Designing an Antibody Fv Against a DUF433 Protein

The target is a DUF433 domain-containing protein from Myxococcia.

Target sequence: MSGLPPVRVMHPHIELKAEDGAPFVRGTRIAVRRLYAWHKGGTSVETLLRRYPTLGPARLFDALAFAYDNLDLVEADLARERSLLAETDPDRPPAPMKQAKLPF

Starting heavy and light variable domains, each numbered sequentially: VH: QVQLVQSGAEVKKPGSSVKVSCKVSGGTFSSYYTNWVRQAPGQGLEWMGRIDPKDGETNYAQKFQGRVTITADESTSTAYMELSSLRSEDTAVYYCARSYEDHPLRIWGQGTMVTVSS VL: DIQMTQSPSSLSASVGDRVTITCQASQDIVIGLNWYQHKPGKAPNLLISDANRLQTGVPSRFSGSGSGTHFTFTISSLQPEDIATYYCQHNFIDEPVTFGQGTKLEIK

The predicted pose of the binder on its target:
């Protein structure tokens, strides 16, 4: 399961899961790919802080900066998430989102 | 294709414990959380908790803290939910369902009826 | 915990009617809300994820909308097989999962 690109630039608030190299906010289960996907899809930082109330601005900004420093890693992690979701529902891609701001 | 197959119906006395199993076949076990949801007669769906089988980390609904224990056995691709100190109001159908992190509960087991009576 | 409040608790409608069910979250969940159908004797069935993403194999008469704290589930033309209880639900990593109390739908 080690298909993810290596980290280019490490950030102090980010850690990689040992089993697969996926980047997470240190000490949490909040994946950088999720924050990046929400933000790329147009969700404001203020809304993200409300969605993840224990995160705080320092860790949020560090996660987004990490994503842009390591786009190949974070985009690959997003693609892997889609593959795992397809294993759960293998027949069809999901229906198009009508009002969603998320890229997935 | 992925299936969640649960253990059979149980009849229990008040004060005892029940342990329900949930075996995953046809897919990857360790990449997904196993969630437990119950429905008592005439009631809505009630989430009880979940487990990440990779590190054994659990999250329980407040109502069940101290009574519920969720475990996983990667070697058998099986999750377990144990509910202790049973009361008659614990009579319900218990479902396992899997999720990838905060994604929806897409795949569900068939349900296990647990009846608590004296 | 995030509380999910559904309205109405029960609903009776005729075949062909437009049916609307609402769900309110106690805090902003952006689009992190799912809709399930639950028929007696069966496991719950996911219909809609992420507020409006229709699942594979679900008829197009089902739809969802909303973001933030207010969400709507719609059946555009009610069919006899749609008799069920419908639940909204959020599933966040750092929060306990919460279902709405359910909406029981019956055909007149």
């Amino acid at each position: 399961m080690s298909g993810l690109p290596p980290v280019r630039v490490m950030h102090p608030h980010i850690e990689l899961k040992a089993e697969d190299g996926a980047p997470f906010v240190r000490g949490t289960r909040i994946a950088v790919r999720r924050l990046y996907a929400w933000h790329k899809g147009g969700t404001s930082v203020e809304t993200l802080l409300r969605r993840y109330p224990t995160l705080g601005p320092a860790r949020l900004f560090d996660a987004l900066a990490f994503a842009y420093d390591n786009l190949d890693l974070v985009e690959a992690d997003l693609a892997r998430e889609r593959s795992l979701l397809a294993e759960t529902d293998p027949d069809r891609p999901p229906a198009p989102m009508k009002q969603a701001k998320l890229p997935f | 294709q992925v299936q969640l197959v649960q253990s059979g119906a149980e009849v229990k006395k008040p004060g005892s414990s029940v342990k329900v199993s949930c075996k995953v076949s046809g897919g990857t076990f360790s990449s997904y959380y196993t969630n437990w949801v119950r429905q008592a007669p005439g009631q809505g769906l009630e989430w009880m908790g979940r487990i990440d089988p990779k590190d054994g980390e659990t999250n329980y609904a407040q109502k069940f803290q101290g009574r519920v224990t969720i475990t996983a056995d990667e070697s058998t691709s099986t999750a377990y939910m144990e509910l202790s100190s049973l009361r008659s109001e614990d009579t319900a159908v218990y479902y396992c369902a899997r999720s990838y992190e905060d994604h929806p509960l897409r795949i569900w087991g068939q349900g296990t009826m647990v009846t608590v009576s004296s | 915990d995030i509380q999910m409040t559904q309205s109405p608790s029960s609903l009776s409608a005729s075949v062909g009617d437009r049916v609307t069910i609402t769900c309110q979250a106690s805090q902003d969940i952006v689009i992190g809300l799912n809709w399930y159908q639950h028929k007696p004797g069966k496991a719950p069935n996911l219909l809609i994820s992420d507020a409006n993403r229709l699942q594979t194999g679900v008829p197009s008469r089902f739809s969802g909308s909303g973001s933030g704290t207010h969400f709507t589930f719609t059946i555009s033309s009610l069919q006899p097989e749609d008799i069920a209880t419908y639940y909204c639900q959020h599933n966040f990593i750092d929060e306990p999962v919460t279902f709405g109390q359910g909406t029981k739908l019956e055909i007149k």

Nothing here is measured in the laboratory: every structure and every outcome is a computed prediction.

The first variant carries heavy Lys54Arg in CDR-H2, where the lysine forms a salt bridge with target Glu19. With this substitution, the modelled complex stays about as stable as before. The arginine rests against Glu19 and pairs with target Asp20, but also approaches the positive target Arg29, so attraction and repulsion may cancel. The parent sequence, the best design so far, keeps its lysine.

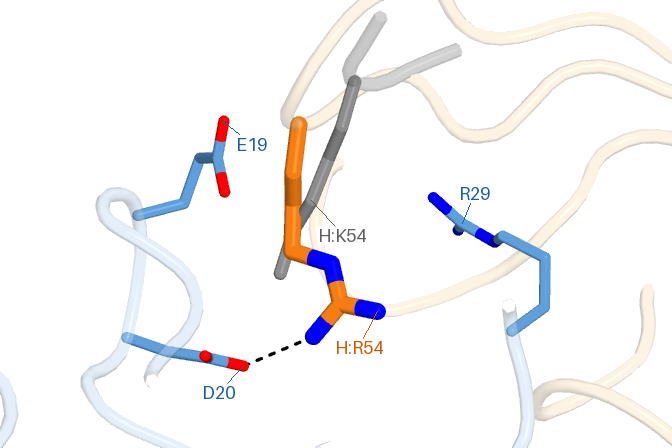
Heavy Lys54Arg beside target Glu19, Asp20 and Arg29, with the old side chain gray, the new one orange and target residues blue. Throughout, dashed lines are the polar contacts of just the one model drawn; a bond that most other predictions lack is treated as absent in the text.

Light Ile93Asp replaces a CDR-L3 side chain that lies against target Arg29. Predicted binding holds roughly steady. The aspartate meets target Tyr52 and Pro53 and hydrogen bonds to Thr54, while heavy Lys54 loses its salt bridge. The exchange appears to be an even one, and it is not kept.

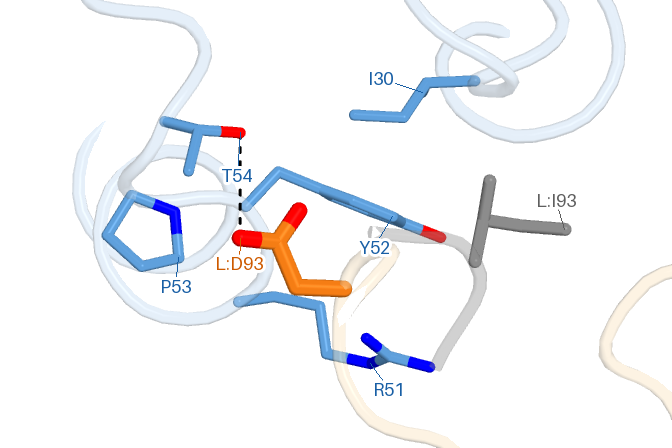
Light Ile93Asp near target Tyr52, Pro53 and Thr54, with the old binder laid onto the new pose.

Heavy Arg98Lys, in CDR-H3, is paired with light Leu54Asn, in CDR-L2. The arginine only grazes target Thr88, and the leucine makes no lasting contact. Carrying both, the binder is expected to attach about as firmly as the parent. The pose shifts, but neither new residue engages the target, which suggests that both are peripheral. Neither is retained.

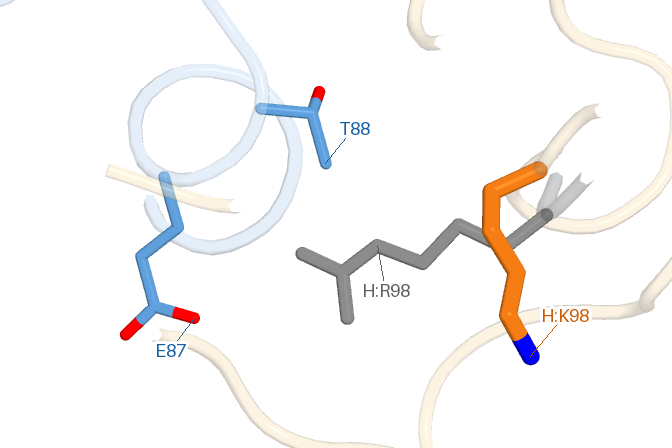
Heavy Arg98Lys near target Glu87 and Thr88.

Heavy Tyr100Asn and Glu101Asn alter neighbors in CDR-H3. The tyrosine hydrogen bonds to target Arg33 and lies against Glu81 and Leu84; the glutamate pairs with Arg33 but sits close to the like-charged Glu81. In simulations, this variant is predicted to bind less favorably than the parent. It cannot be placed reliably on the target, so its contacts are unknown. Losing the ring, the charge or both could be responsible, and the pair is discarded.

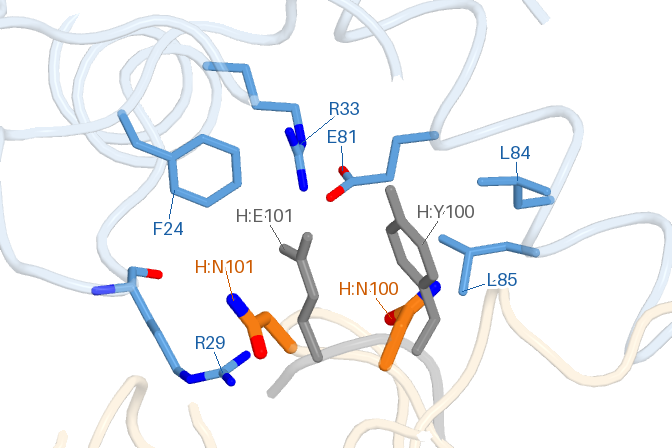
Heavy Tyr100Asn and Glu101Asn laid onto the earlier pose, near target Arg33, Glu81 and Leu84.

Heavy Tyr100Gly removes the same tyrosine from Arg33, Glu81 and Leu84 while leaving heavy Glu101 in place. This is predicted to render the binder less potent, and again no dependable pose emerges. Glycine offers nothing to cover target Leu84 and may also loosen the loop. Changing this position alone is enough to do harm, and the tyrosine stays.

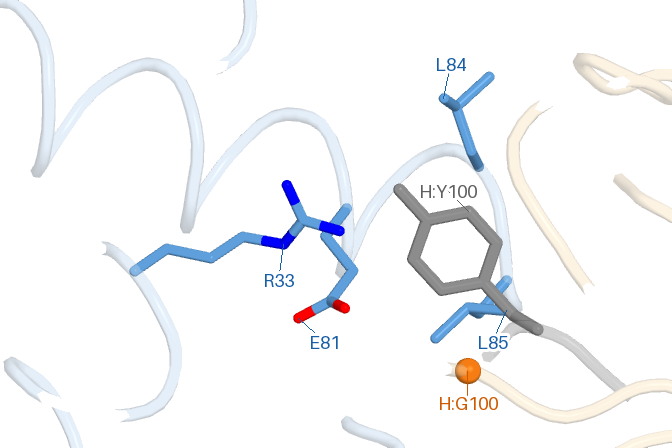
Heavy Tyr100Gly with target Arg33, Glu81, Leu84 and Leu85.

Light Ile31Phe changes a CDR-L1 residue that touches target Trp38. The substitution greatly increases predicted affinity. The pose shifts, the phenylalanine reaches target Thr47 and Arg51 as well as Trp38, and light Arg53 also settles against Trp38. A broad aromatic ring probably fills the space among these helical residues better than a short, branched side chain. This variant becomes the parent sequence.

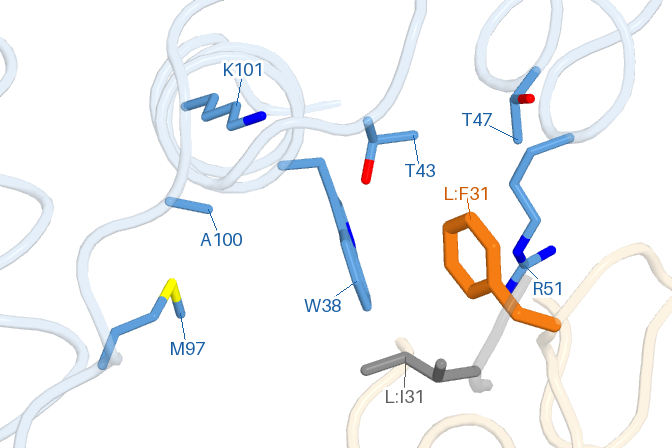
Light Ile31Phe among target Trp38, Thr47 and Arg51.

Heavy Gly26Ile alters a CDR-H1 residue with no persistent target contact, and light Asp50Asn a CDR-L2 residue lying against target Trp38. Owing to these substitutions, the modelled complex weakens sharply. The asparagine only brushes Trp38, and in the shifted pose heavy Tyr100 leaves target Leu84 and heavy His103 loses its hydrogen bond to target Glu81. Either the lost charge or the lost glycine flexibility could cause this rearrangement. Both substitutions are dropped.

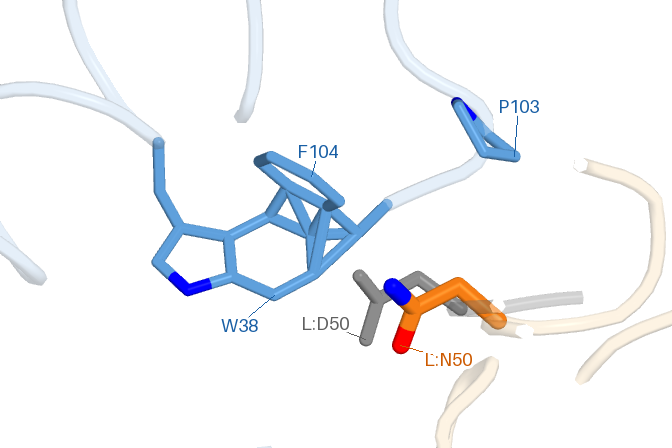
Light Asp50Asn near target Trp38, Pro103 and Phe104.

Heavy Tyr100Asp comes with light Ile29Thr in CDR-L1. The tyrosine now rests on target Glu81, Leu84 and Leu85, whereas the isoleucine scarcely reaches target Arg51. Predicted binding drops steeply, and the binder's placement becomes uncertain. An aspartate would be poorly suited to leucines and a nearby glutamate, although the threonine may share the blame. The parent is unchanged.

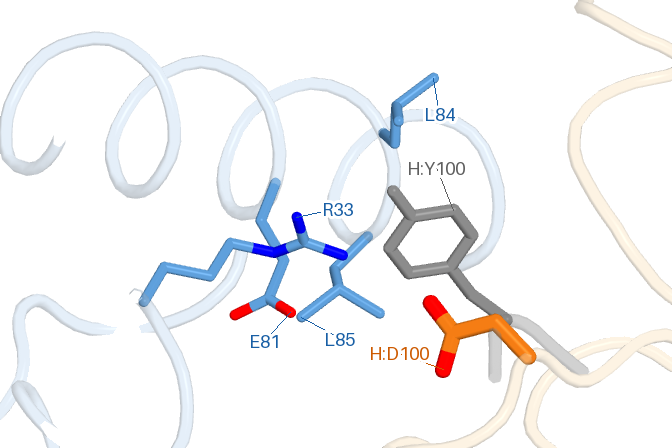
Heavy Tyr100Asp laid onto the earlier pose, near target Glu81, Leu84 and Leu85.

Heavy Tyr100Leu changes that tyrosine again, together with light Gly32Asp, at a CDR-L1 glycine in marginal contact with target Arg51. Carrying this pair, the binder is expected to attach more firmly. The leucine keeps contact with target Leu84 and Leu85, and the aspartate forms a salt bridge with Arg51. Heavy Glu101 also turns from target Arg33 to Arg29, away from Glu81. Unlike asparagine, glycine or aspartate, leucine preserves a hydrophobic surface at heavy position 100, which may be what matters there. The gain cannot be assigned to either substitution alone, and both enter the parent sequence.

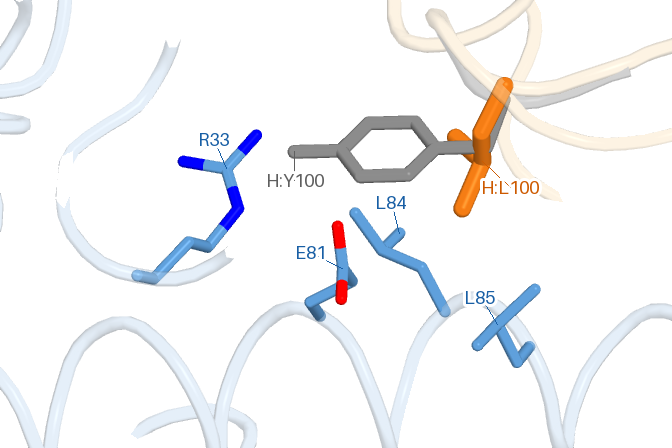
Heavy Tyr100Leu with target Glu81, Leu84 and Leu85.

Heavy Tyr32Pro removes a CDR-H1 ring that touches target Leu84 and Thr88 and hydrogen bonds to Glu87 and the Leu84 backbone. In simulations, the variant is predicted to bind about as favorably as the parent. Proline makes no lasting contact, so the tyrosine seems to contribute less than its interactions suggest. Heavy Thr28 moves against Leu84 and may compensate. The proline is not adopted.

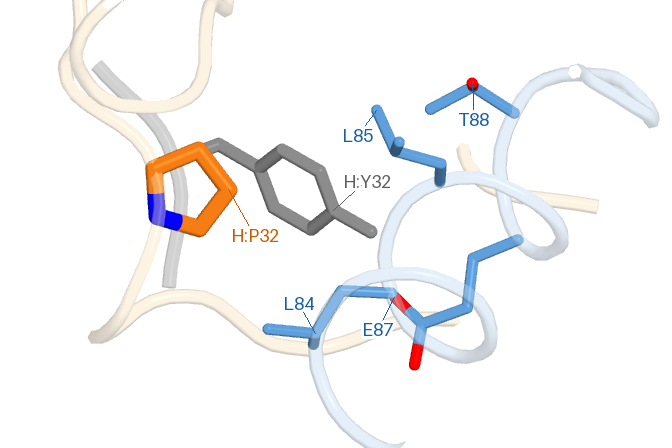
Heavy Tyr32Pro beside target Leu84, Glu87 and Thr88.

Heavy Ser31Trp and His103Tyr enlarge residues in CDR-H1 and CDR-H3. The serine touches target Leu84; the histidine hydrogen bonds to target Arg34 and Glu81 and lies against Leu85. Together they are predicted to make the binder far less potent. The tryptophan adds contact with target Arg80, and the tyrosine keeps the histidine's partners. However, heavy Tyr32 loses its bond to target Glu87, and heavy Glu101 swings from target Arg29 back toward Arg33 and Glu81. The extra bulk may displace neighbors, though the contacts do not fully explain so large a loss. Neither substitution is kept.

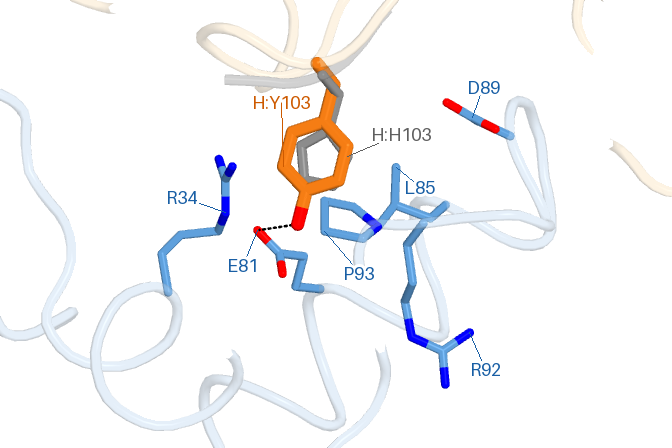
Heavy His103Tyr among target Arg34, Glu81 and Leu85.

Heavy Tyr32Trp returns to the tyrosine that meets target Leu84, Glu87 and Thr88. This substitution increases predicted affinity. The tryptophan gives up the tyrosine's hydrogen bonds but spreads over Leu84, Leu85 and Thr88, and heavy Val2 gains a backbone hydrogen bond with Glu87. As with proline, the old bonds appear dispensable, and the larger ring probably helps by covering more of the helix. This variant becomes the parent sequence.

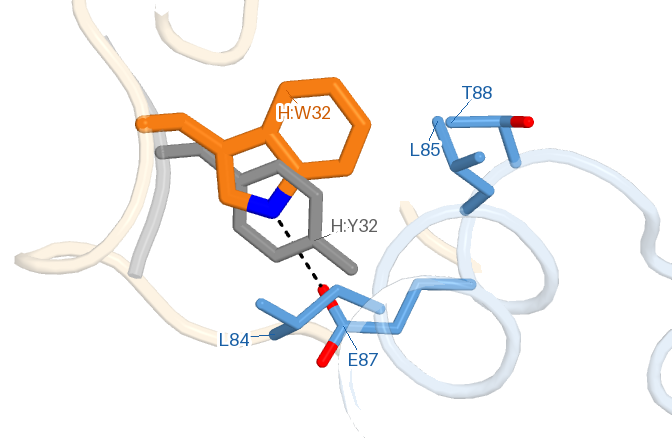
Heavy Tyr32Trp with target Leu84, Leu85, Glu87 and Thr88.

Heavy Ile107Thr changes a CDR-H3 residue resting on target Thr88, and light Val30Leu a CDR-L1 residue against target Arg50 and Arg51. Owing to the pair, the modelled complex weakens greatly. The threonine nearly loses Thr88, and heavy Val2 loses its backbone bond to target Glu87. The leucine keeps both arginines, but neighboring light Phe31 leaves target Thr47. Lost hydrophobic contact in the heavy chain or crowding in the light chain could be the cause, and both substitutions are set aside.

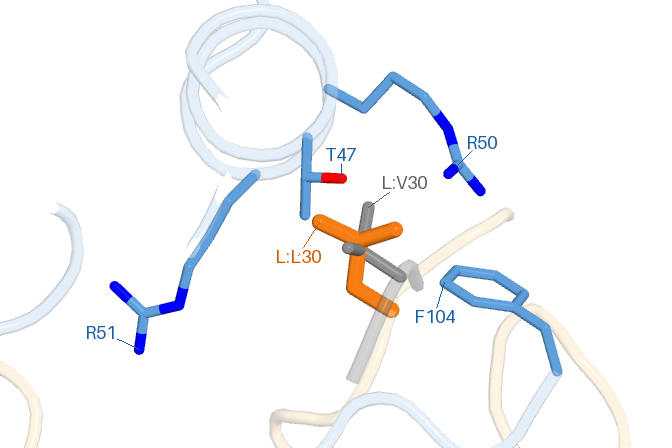
Light Val30Leu near target Thr47, Arg50 and Arg51.

Light Ile93Val shortens a side chain that now contacts target Ile30 and Tyr52. Predicted binding holds about level. Valine keeps Tyr52 and loses Ile30, a contact that apparently matters little, in keeping with the earlier tolerance of aspartate. The isoleucine remains.

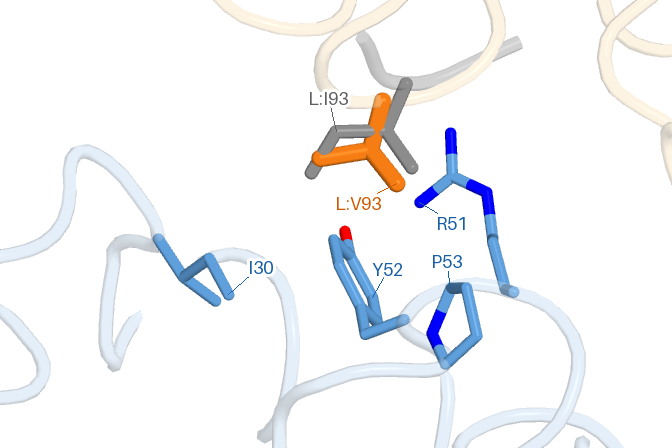
Light Ile93Val near target Ile30 and Tyr52.

Heavy Ile107Leu reshapes the side chain resting on target Thr88. Carrying it, the binder is expected to attach with much the same firmness. Leucine maintains that contact, probably because it matches isoleucine in size and hydrophobicity. Heavy Val2 again loses its backbone bond, which therefore seems inessential. The substitution is not carried forward.

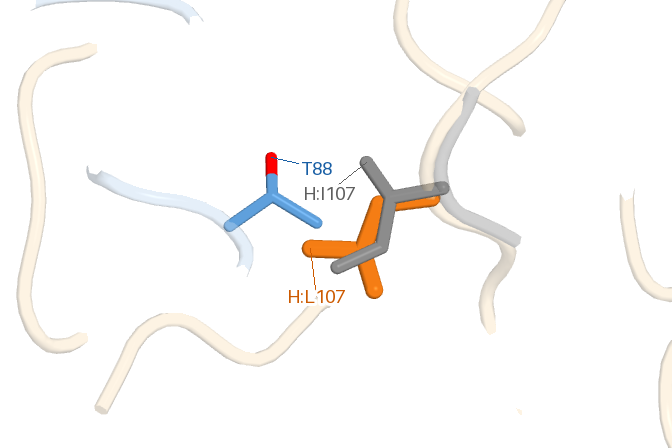
Heavy Ile107Leu beside target Thr88.

The best design overall combines heavy Tyr32Trp and Tyr100Leu with light Ile31Phe and Gly32Asp, and is predicted to bind far better than the starting Fv.

Final sequence: VH: QVQLVQSGAEVKKPGSSVKVSCKVSGGTFSSWYTNWVRQAPGQGLEWMGRIDPKDGETNYAQKFQGRVTITADESTSTAYMELSSLRSEDTAVYYCARSLEDHPLRIWGQGTMVTVSS VL: DIQMTQSPSSLSASVGDRVTITCQASQDIVFDLNWYQHKPGKAPNLLISDANRLQTGVPSRFSGSGSGTHFTFTISSLQPEDIATYYCQHNFIDEPVTFGQGTKLEIK

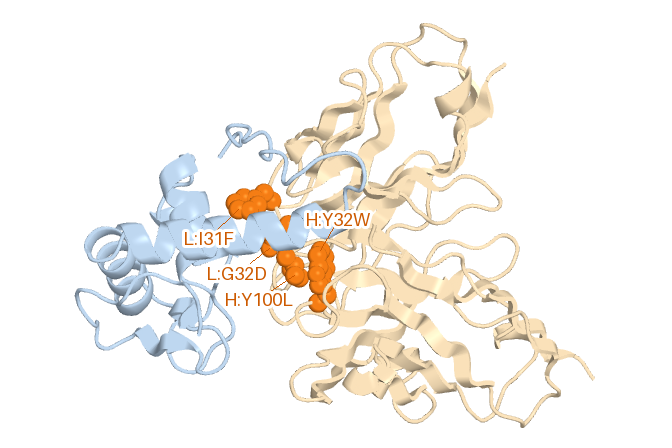
The final complex, with the target pale blue, the binder pale orange and side chains that differ from the start as orange spheres.

For this target, the predictions favor hydrophobic cover on two patches. Target Leu84, Leu85 and Thr88 suit tryptophan at heavy 32, a sizeable hydrophobic residue at heavy 100, and isoleucine or leucine at heavy 107. Target Trp38, Thr47 and Arg51 suit phenylalanine at light 31, the clearest gain from a single substitution.

Around these patches, the favored design meets arginines with acids. Heavy Asp52, Asp55 and Glu57 pair with target Arg29, heavy Asp102 with Arg34 and Arg51, light Asp28 with Arg50, and light Asp32 with Arg51, although none of these bridges is tested in isolation. Heavy 54 and light 93 tolerate the changes tried.

The predictions disfavor glycine at heavy 100, and probably small polar residues there too. On the weaker evidence of paired substitutions, they also argue against enlarging heavy Ser31 with His103, combining heavy Gly26Ile with light Asp50Asn, and combining a polar heavy 107 with a larger light 30.